Client: The target is a bacterial T9SS type A sorting domain-containing protein, possibly just one domain of it: MVDAARPNPFATRTSIRLTLDAAAAVDVGVYDLAGRRLATLHAGPLAIGVHTFDWDGRPDDGGAVRSGVYFVRAGVVGHPATTQKLVMVRGD

My starting design is a 93-residue minibinder: SNLDRNLSVEDFKEFVKLIIKEYKELAKEGDDKEGYLKEAEKHEKQLKKLDKYEKQISKEELQEKYNKLVKEMEENGVFPSYEVYLELLIKNQ

The predicted pose of the binder on its target:
Amino acid sequence: MVDAARPNPFATRTSIRLTLDAAAAVDVGVYDLAGRRLATLHAGPLAIGVHTFDWDGRPDDGGAVRSGVYFVRAGVVGHPATTQKLVMVRGD
Amino acid sequence: SNLDRNLSVEDFKEFVKLIIKEYKELAKEGDDKEGYLKEAEKHEKQLKKLDKYEKQISKEELQEKYNKLVKEMEENGVFPSYEVYLELLIKNQ
Repeated sequence: MVDAARPNPFATRTSIRLTLDAAAAVDVGVYDLAGRRLATLHAGPLAIGVHTFDWDGRPDDGGAVRSGVYFVRAGVVGHPATTQKLVMVRGD
Repeated sequence: SNLDRNLSVEDFKEFVKLIIKEYKELAKEGDDKEGYLKEAEKHEKQLKKLDKYEKQISKEELQEKYNKLVKEMEENGVFPSYEVYLELLIKNQ
């Protein structure tokens, strides 16, 4: 289960917390409002417990950092995906 | 192995519904209310087309099509919008 990101809204960086009640293969990705995958925060097995992933608002392909609504999704094998809304605000 | 992303069609559809909901929320607070509502309506119609297509094939076949599309796109470094995935999923044999 992905927990609420902190800070959120964020200007430069946010931390996403994932809590696992058993070891599992996990995918954590960030998506824009069009549903495009912008970043992979994690892919692979994780142990039981609490895991933290940072995102600085930068797409993996090096594109521009833009204010807006994003979604972080965690896919855990054997469970429905969970989603949290992220709000990025640039201080321009 | 493909352990990542929205591997089930159900997870994908749930995500599309969340995006539609966000467009409707933006319409309540934004200056372009009509534009956001038209986007939400457009995507709702696309989702209904997928629901109709699901009645014409098995769940297993649809899931296989989805998995193939995601794998092909990611192997080529392409990460399209959900709208593109919806179009390809319905039309792709």

Where does it sit?

Consultant: Across the target's strands and adjoining loops, mainly using its first helix. The target offers hydrophobic Tyr31, Leu33, Val69 and Phe71, along with charged Asp27, Arg37, Arg73 and Lys85. All structures and outcomes here are computed, not measured. Each design is compared with the incumbent, the best one so far.

Client: Is my colleague right that Ser81Tyr is predicted to bind more poorly than the start?

Consultant: Yes, far more poorly. The binder's loop residue Ser81 rests against the target's Ala34 and Arg36. With tyrosine there is no reliable docking, perhaps because the ring is too large for that spot.

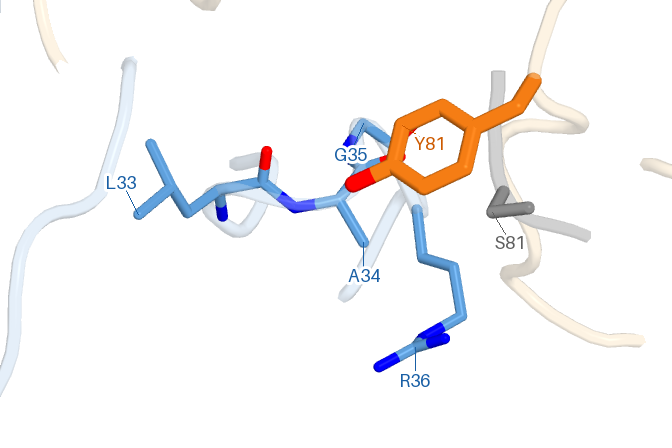
Ser81Tyr laid onto the earlier pose near target Ala34 and Arg36, with the old side chain gray, the new one orange and target residues blue. Here and below, any dashes link polar atoms that lie close in one sampled model; only those that persist from model to model count as bonds in the text.

Client: Assume Arg5His is introduced. Is binding predicted to drop?

Consultant: No, it stays about level. The binder's Arg5, in the opening loop, forms a salt bridge with target Asp27 but lies near the positive Arg37. Histidine trades both for a backbone hydrogen bond to Asp27 and packing on Tyr31, so gains and losses may cancel. The start remains the incumbent.

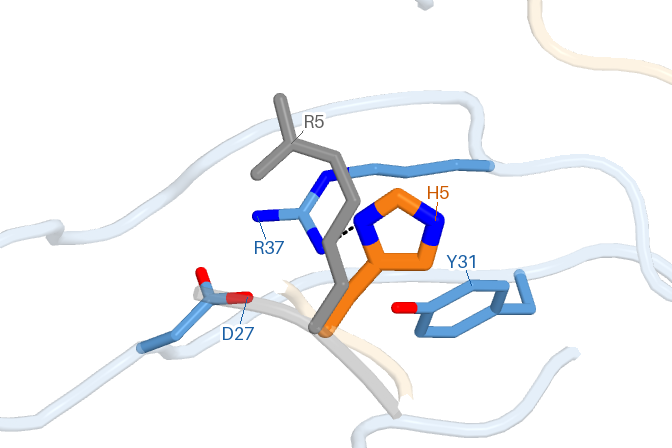
Arg5His with target Asp27, Tyr31 and Arg37.

Client: Say whether Leu18Asn raises predicted binding.

Consultant: It doesn't; it lowers it sharply. Leu18, on the binder's first helix, packs against target Thr83, and the variant finds no dependable pose. Asparagine is polar and a poor helix former, and either could matter.

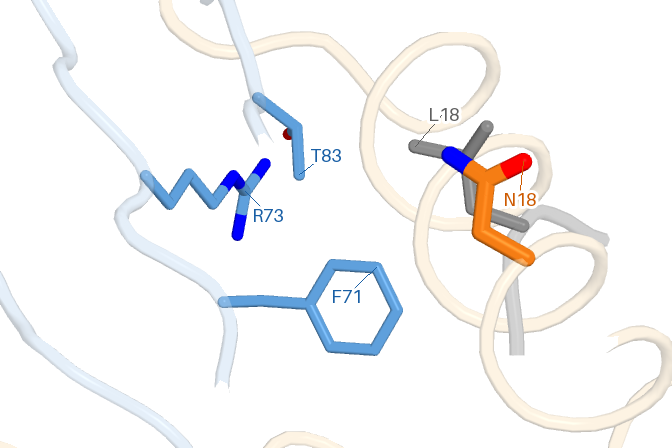
Leu18Asn with target Phe71, Arg73 and Thr83.

Client: Does Asp4His make the modelled binder stickier?

Consultant: No, about equally sticky, so it is not kept. The binder's loop residue Asp4 touches target Asp27, while histidine makes no lasting contact. Binder Leu7 picks up the target's Gly75 and Val76, which may compensate.

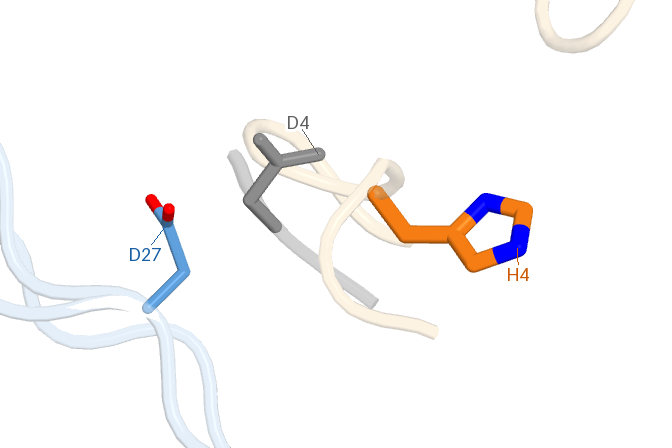
Asp4His with target Asp27.

Client: Is the effect of Asp11Asn with Phe79Leu on predicted affinity positive, negative or null?

Consultant: Negative. In the binder's first helix, Asn11 preserves the hydrogen bonds that Asp11 makes with target Arg73 and Ala81, but lacks the charge. In a binder loop, Phe79 lies against target Arg37, whereas leucine only grazes Arg36. Either loss could be responsible.

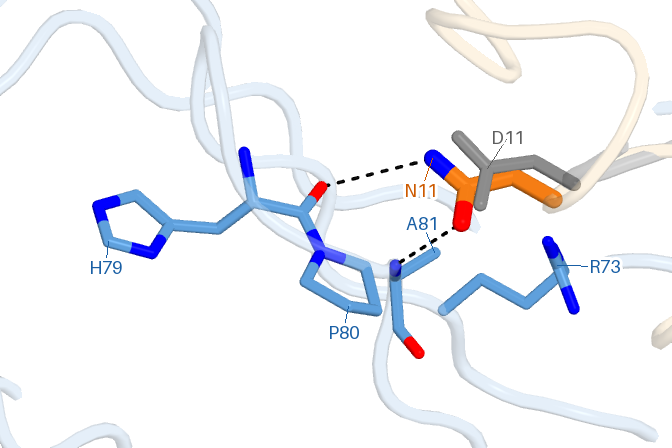
Asp11Asn with the target's Arg73, His79, Pro80 and Ala81.

Client: Identify the impact of Asn6Tyr with Leu18Asn on computed binding strength.

Consultant: It decreases greatly, with no trustworthy pose. The binder's loop residue Asn6 has no stable target contact to lose. Leu18Asn does similar damage alone, so this says little about Tyr6.

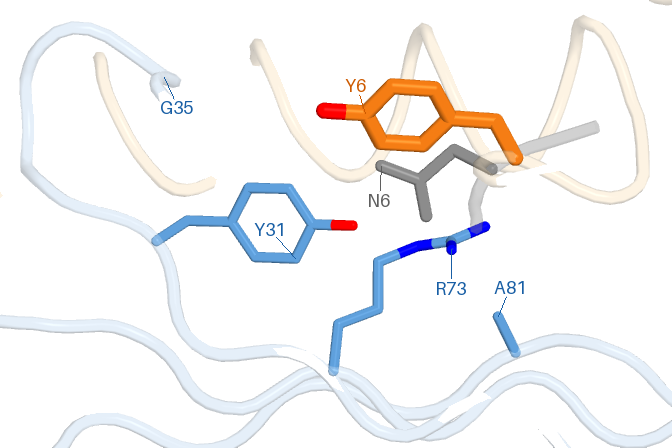
Asn6Tyr with target Tyr31, Gly35, Arg73 and Ala81.

Client: My colleague expects Glu22Tyr to bind more poorly than the incumbent. Do the predictions agree?

Consultant: They do, by a wide margin. Glu22, on the binder's first helix, lies across target Leu33, Val69 and Phe71 and ends in a salt bridge with Lys85. Tyrosine yields no convincing complex, plausibly because it adds bulk and removes the charge.

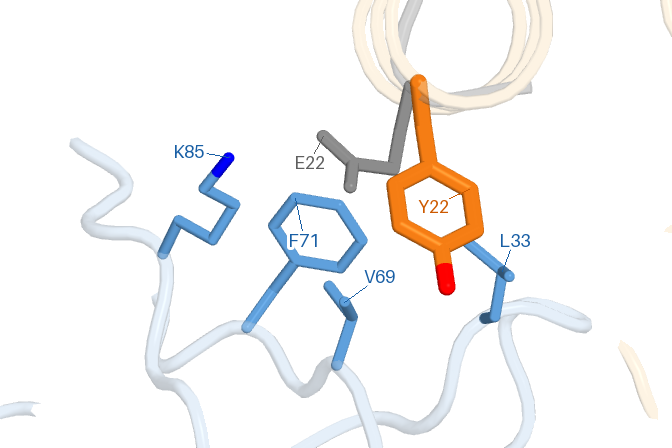
Glu22Tyr laid onto the earlier pose, with target Leu33, Val69, Phe71 and Lys85.

Client: Assume Arg5Val and Phe79His go in together. Is binding predicted to drop?

Consultant: No, it is predicted to rise, and this design becomes the incumbent. The binder's Val5 gives up the salt bridge to target Asp27 for a backbone hydrogen bond, and packs on Tyr31, Arg73, Ala74 and Gly75. His79 keeps the packing on target Arg37. Histidine at position 5 also removes the like charge near Arg37 without a gain, so valine's broader packing may matter, but neither replacement can be credited alone.

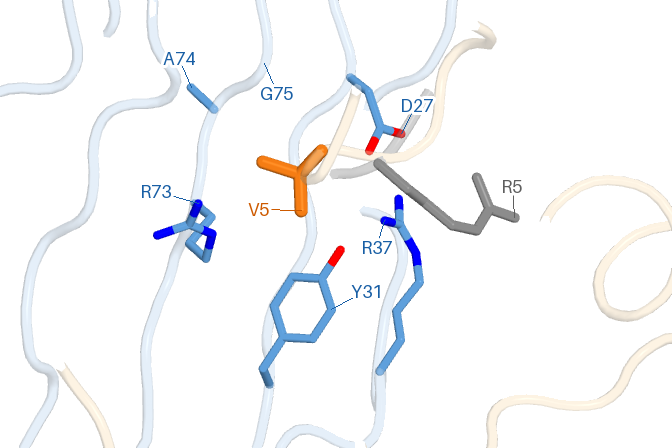
Arg5Val with target Asp27, Tyr31, Arg73, Ala74 and Gly75.

Client: Say whether Asn6Thr with Phe15Tyr raises predicted binding.

Consultant: It doesn't; binding falls steeply and the docking becomes uncertain. In the incumbent, binder Asn6 hydrogen-bonds to target Arg73, and Phe15, on the first helix, nestles among target Tyr31, Phe71 and Arg73. An added hydroxyl may fit badly there, or threonine may lose the hydrogen bond.

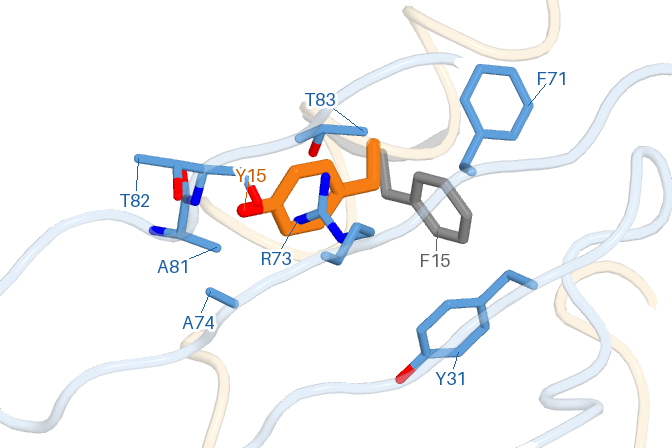
Phe15Tyr laid onto the earlier pose, with target Tyr31, Phe71 and Arg73.

Client: Does Glu22Asp make the modelled binder stickier?

Consultant: No, far less sticky, with no reliable pose. Aspartate keeps the charge but is one carbon shorter. The binder probably needs glutamate's length to cover target Leu33, Val69 and Phe71 while reaching Lys85.

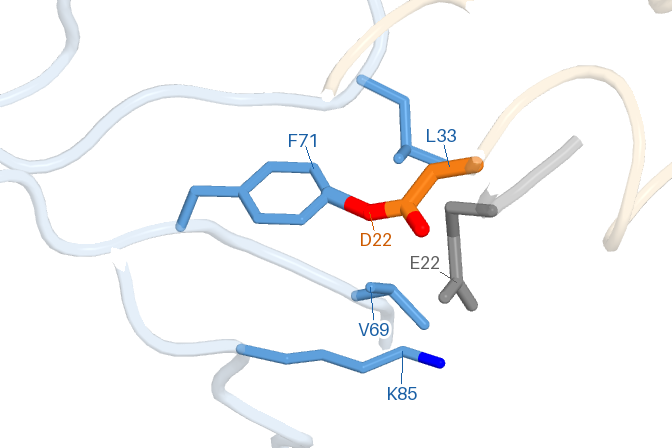
Glu22Asp with target Leu33, Val69, Phe71 and Lys85.

Client: Is the predicted effect of Phe15Leu with Leu26Phe positive, negative or null?

Consultant: Negative. The binder's Leu15 still meets target Tyr31 and Phe71 and adds Gly35, but loses Arg73. Further along the helix, Phe26 packs on target Leu33 and Val69, where leucine only brushes Leu33. Binder Asp11 loses its hydrogen bonds and Glu14 its salt bridge, as Arg73 engages the binder's opening loop instead. That rearrangement may outweigh the added packing.

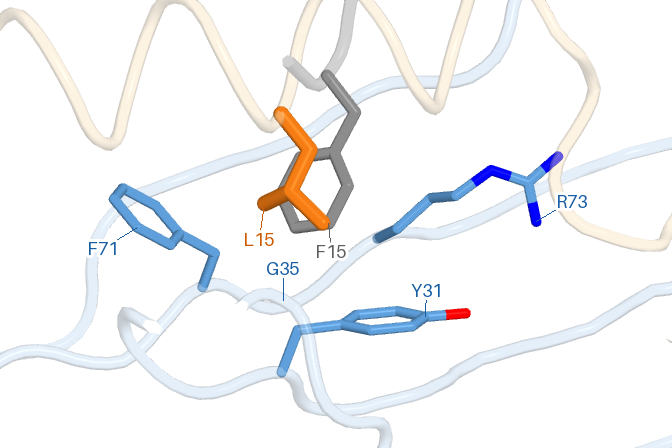
Phe15Leu with target Tyr31, Gly35, Phe71 and Arg73.

Client: Identify the impact of Glu14Pro with Tyr23Phe on computed binding strength.

Consultant: It decreases greatly, and no pose is dependable. Proline removes binder Glu14's salt bridge with target Arg73 and may distort the first helix. Phenylalanine lacks the hydroxyl with which Tyr23, on that same helix, can bond to target Leu33's backbone. The two effects cannot be separated.

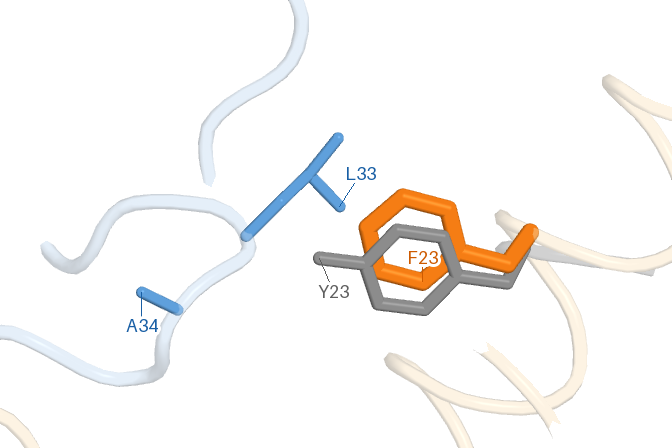
Tyr23Phe with target Leu33 and Ala34.

Client: Is Leu18Ile predicted to bind more poorly than the incumbent, as my colleague thinks?

Consultant: No, binding is comparable, and leucine stays. The binder's Ile18 retains target Thr83 and adds Phe71. A hydrophobic side chain of the same size appears to serve equally well.

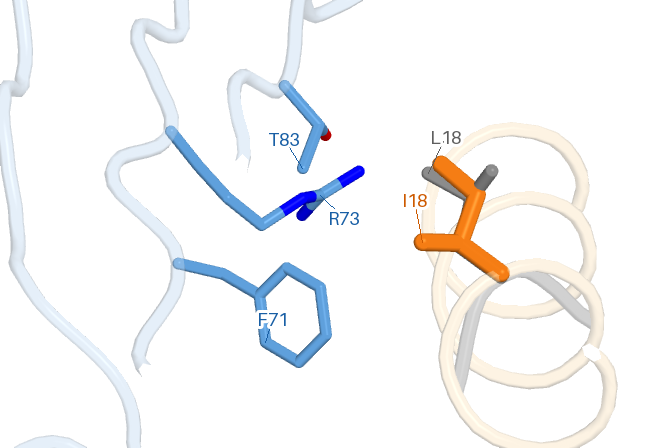
Leu18Ile with target Phe71, Arg73 and Thr83.

Client: Assume Leu18Phe is introduced. Is binding predicted to drop?

Consultant: Yes, it drops. The binder's Phe18 also keeps target Thr83 and adds Phe71, so the contacts don't explain the loss. Taken with asparagine and isoleucine, it suggests a preference for medium-sized aliphatic side chains.

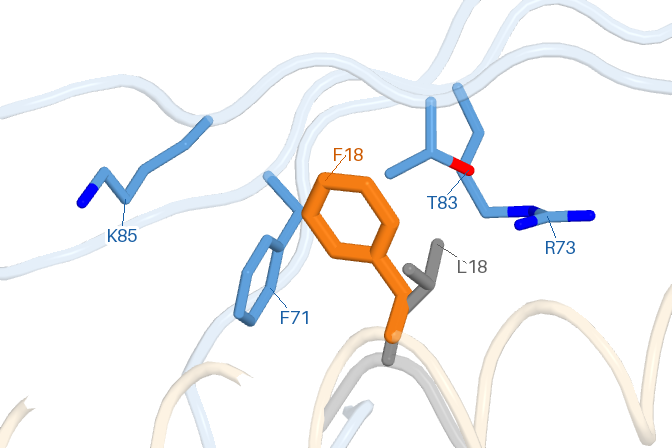
Leu18Phe with target Phe71, Arg73, Thr83 and Lys85.

Client: Say whether Tyr82Leu raises predicted binding.

Consultant: It does, and it joins Val5 and His79 in the new incumbent. Leu82, in the binder's fourth helix, keeps the backbone-to-backbone hydrogen bond with target Ala34 and the packing on Gly35, though not the packing on Ala34. Binder Leu18 gains target Phe71, and Tyr23 and Leu26 settle against Leu33, while Glu14 loses its salt bridge to Arg73. The smaller side chain may let the first helix seat more snugly.

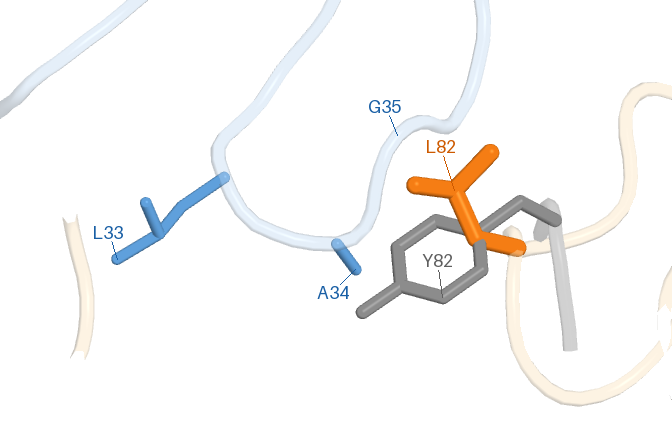
Tyr82Leu with target Leu33, Ala34 and Gly35.

Client: Does Glu22Tyr with Leu26Tyr make the modelled binder stickier?

Consultant: No, much less sticky. The binder's Tyr22 touches target Phe71 and Lys85 but loses the salt bridge, Leu33 and Val69. Tyr26 adds Val69 to its Leu33 contact, yet the binder shifts and its Asp11 loses the hydrogen bond to target Arg73. Glu22Tyr is the likelier cause, given its earlier result alone.

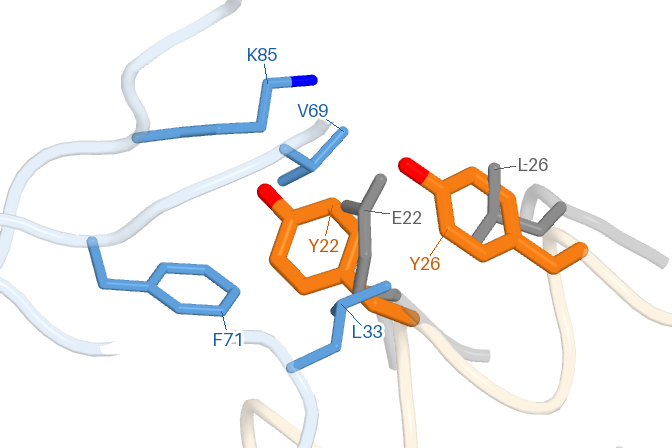
Glu22Tyr and Leu26Tyr with target Leu33, Val69, Phe71 and Lys85.

Client: Is the effect of Asp11Glu with Leu18Met on predicted affinity positive, negative or null?

Consultant: Strongly negative. The binder's Glu11 still bonds to target Ala81's backbone, but loses the packing there and the hydrogen bond to Arg73. Met18 keeps target Phe71 and Thr83, while binder Tyr23 and Leu26 lose contacts with Leu33. Longer side chains may unsettle the helix, though neither replacement is isolated.

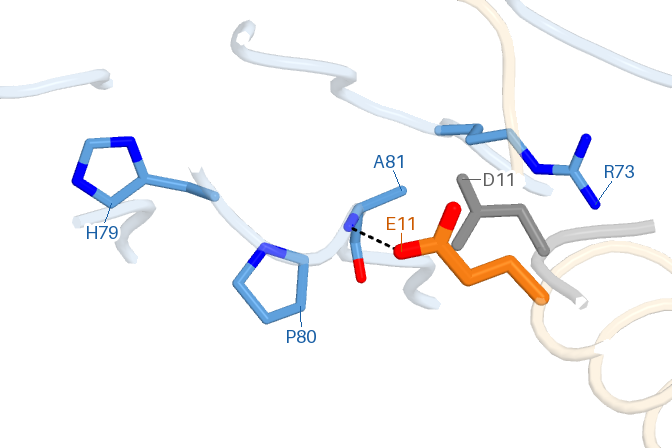
Asp11Glu with the target's Arg73, His79, Pro80 and Ala81.

Client: Identify the impact of Leu7Ala with Pro80Phe on computed binding strength.

Consultant: It decreases. Both lie in binder loops. Alanine loses Leu7's contact with target Gly75, and Phe80, like proline, only skims target Gly35 and Arg36. Lost packing or a less rigid loop could account for it.

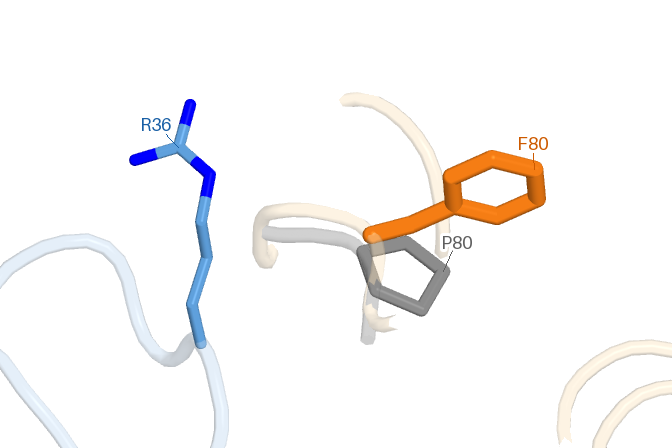
Pro80Phe with target Arg36.

Client: My colleague thinks Tyr23Ala with His79Arg is predicted to bind more poorly than the incumbent. Is that true?

Consultant: Yes, far more poorly. The binder's Ala23 loses the hydrogen bond and most of the packing with target Leu33. Arg79 gains a salt bridge with target Asp60 and a hydrogen bond to Leu38's backbone, but brings positive charge beside Arg37. Those gains apparently cannot offset the lost ring, the repulsion, or both.

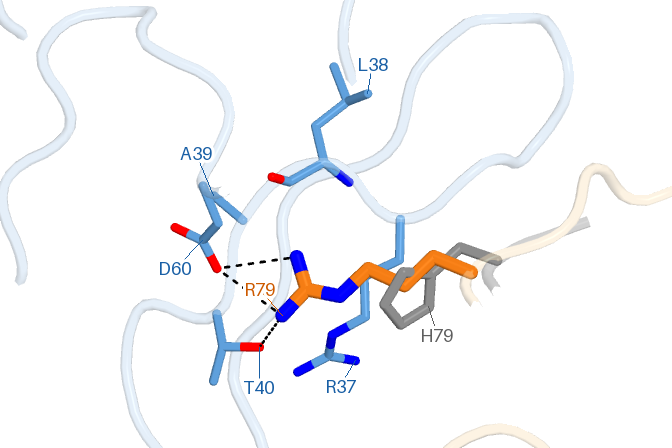
His79Arg with target Arg37, Leu38 and Asp60.

Client: Which design comes out best overall?

Consultant: The one carrying Arg5Val, Phe79His and Tyr82Leu. It has a confidently modelled interface and is predicted to bind far better than the start: SNLDVNLSVEDFKEFVKLIIKEYKELAKEGDDKEGYLKEAEKHEKQLKKLDKYEKQISKEELQEKYNKLVKEMEENGVHPSLEVYLELLIKNQ

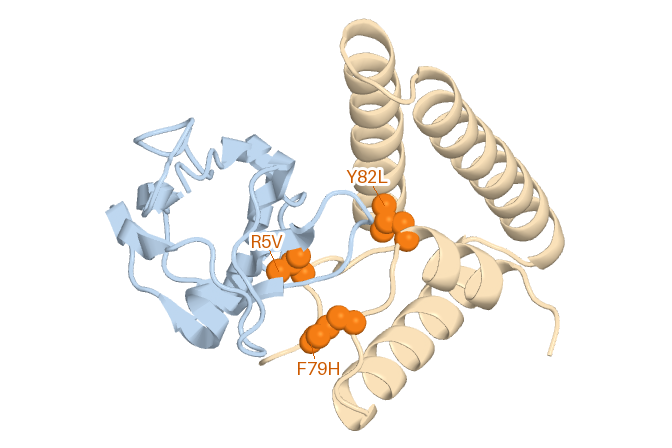
The final complex, with the target pale blue, the binder pale orange and side chains that differ from the start as orange spheres.

Client: So what does this target want from a binder?

Consultant: The predictions favor a helix fitted closely to the target's hydrophobic patch. The clearest preferences are binder Glu22, spanning target Leu33, Val69 and Phe71 to reach Lys85, and leucine or isoleucine at binder position 18, over Phe71 and Thr83. Paired replacements give weaker support for the binder's Phe15 against target Tyr31, Phe71 and Arg73, its Asp11 bonding to Arg73 and Ala81, and its Tyr23 holding Leu33.

Around the binder's edges, they favor Val5 together with His79, a small Ser81, and Leu82 with its backbone bonded to target Ala34. Avoid a shorter or aromatic residue at binder position 22, asparagine or phenylalanine at 18, and tyrosine at 81. Be wary, too, of proline in the first helix and positive charge beside target Arg37.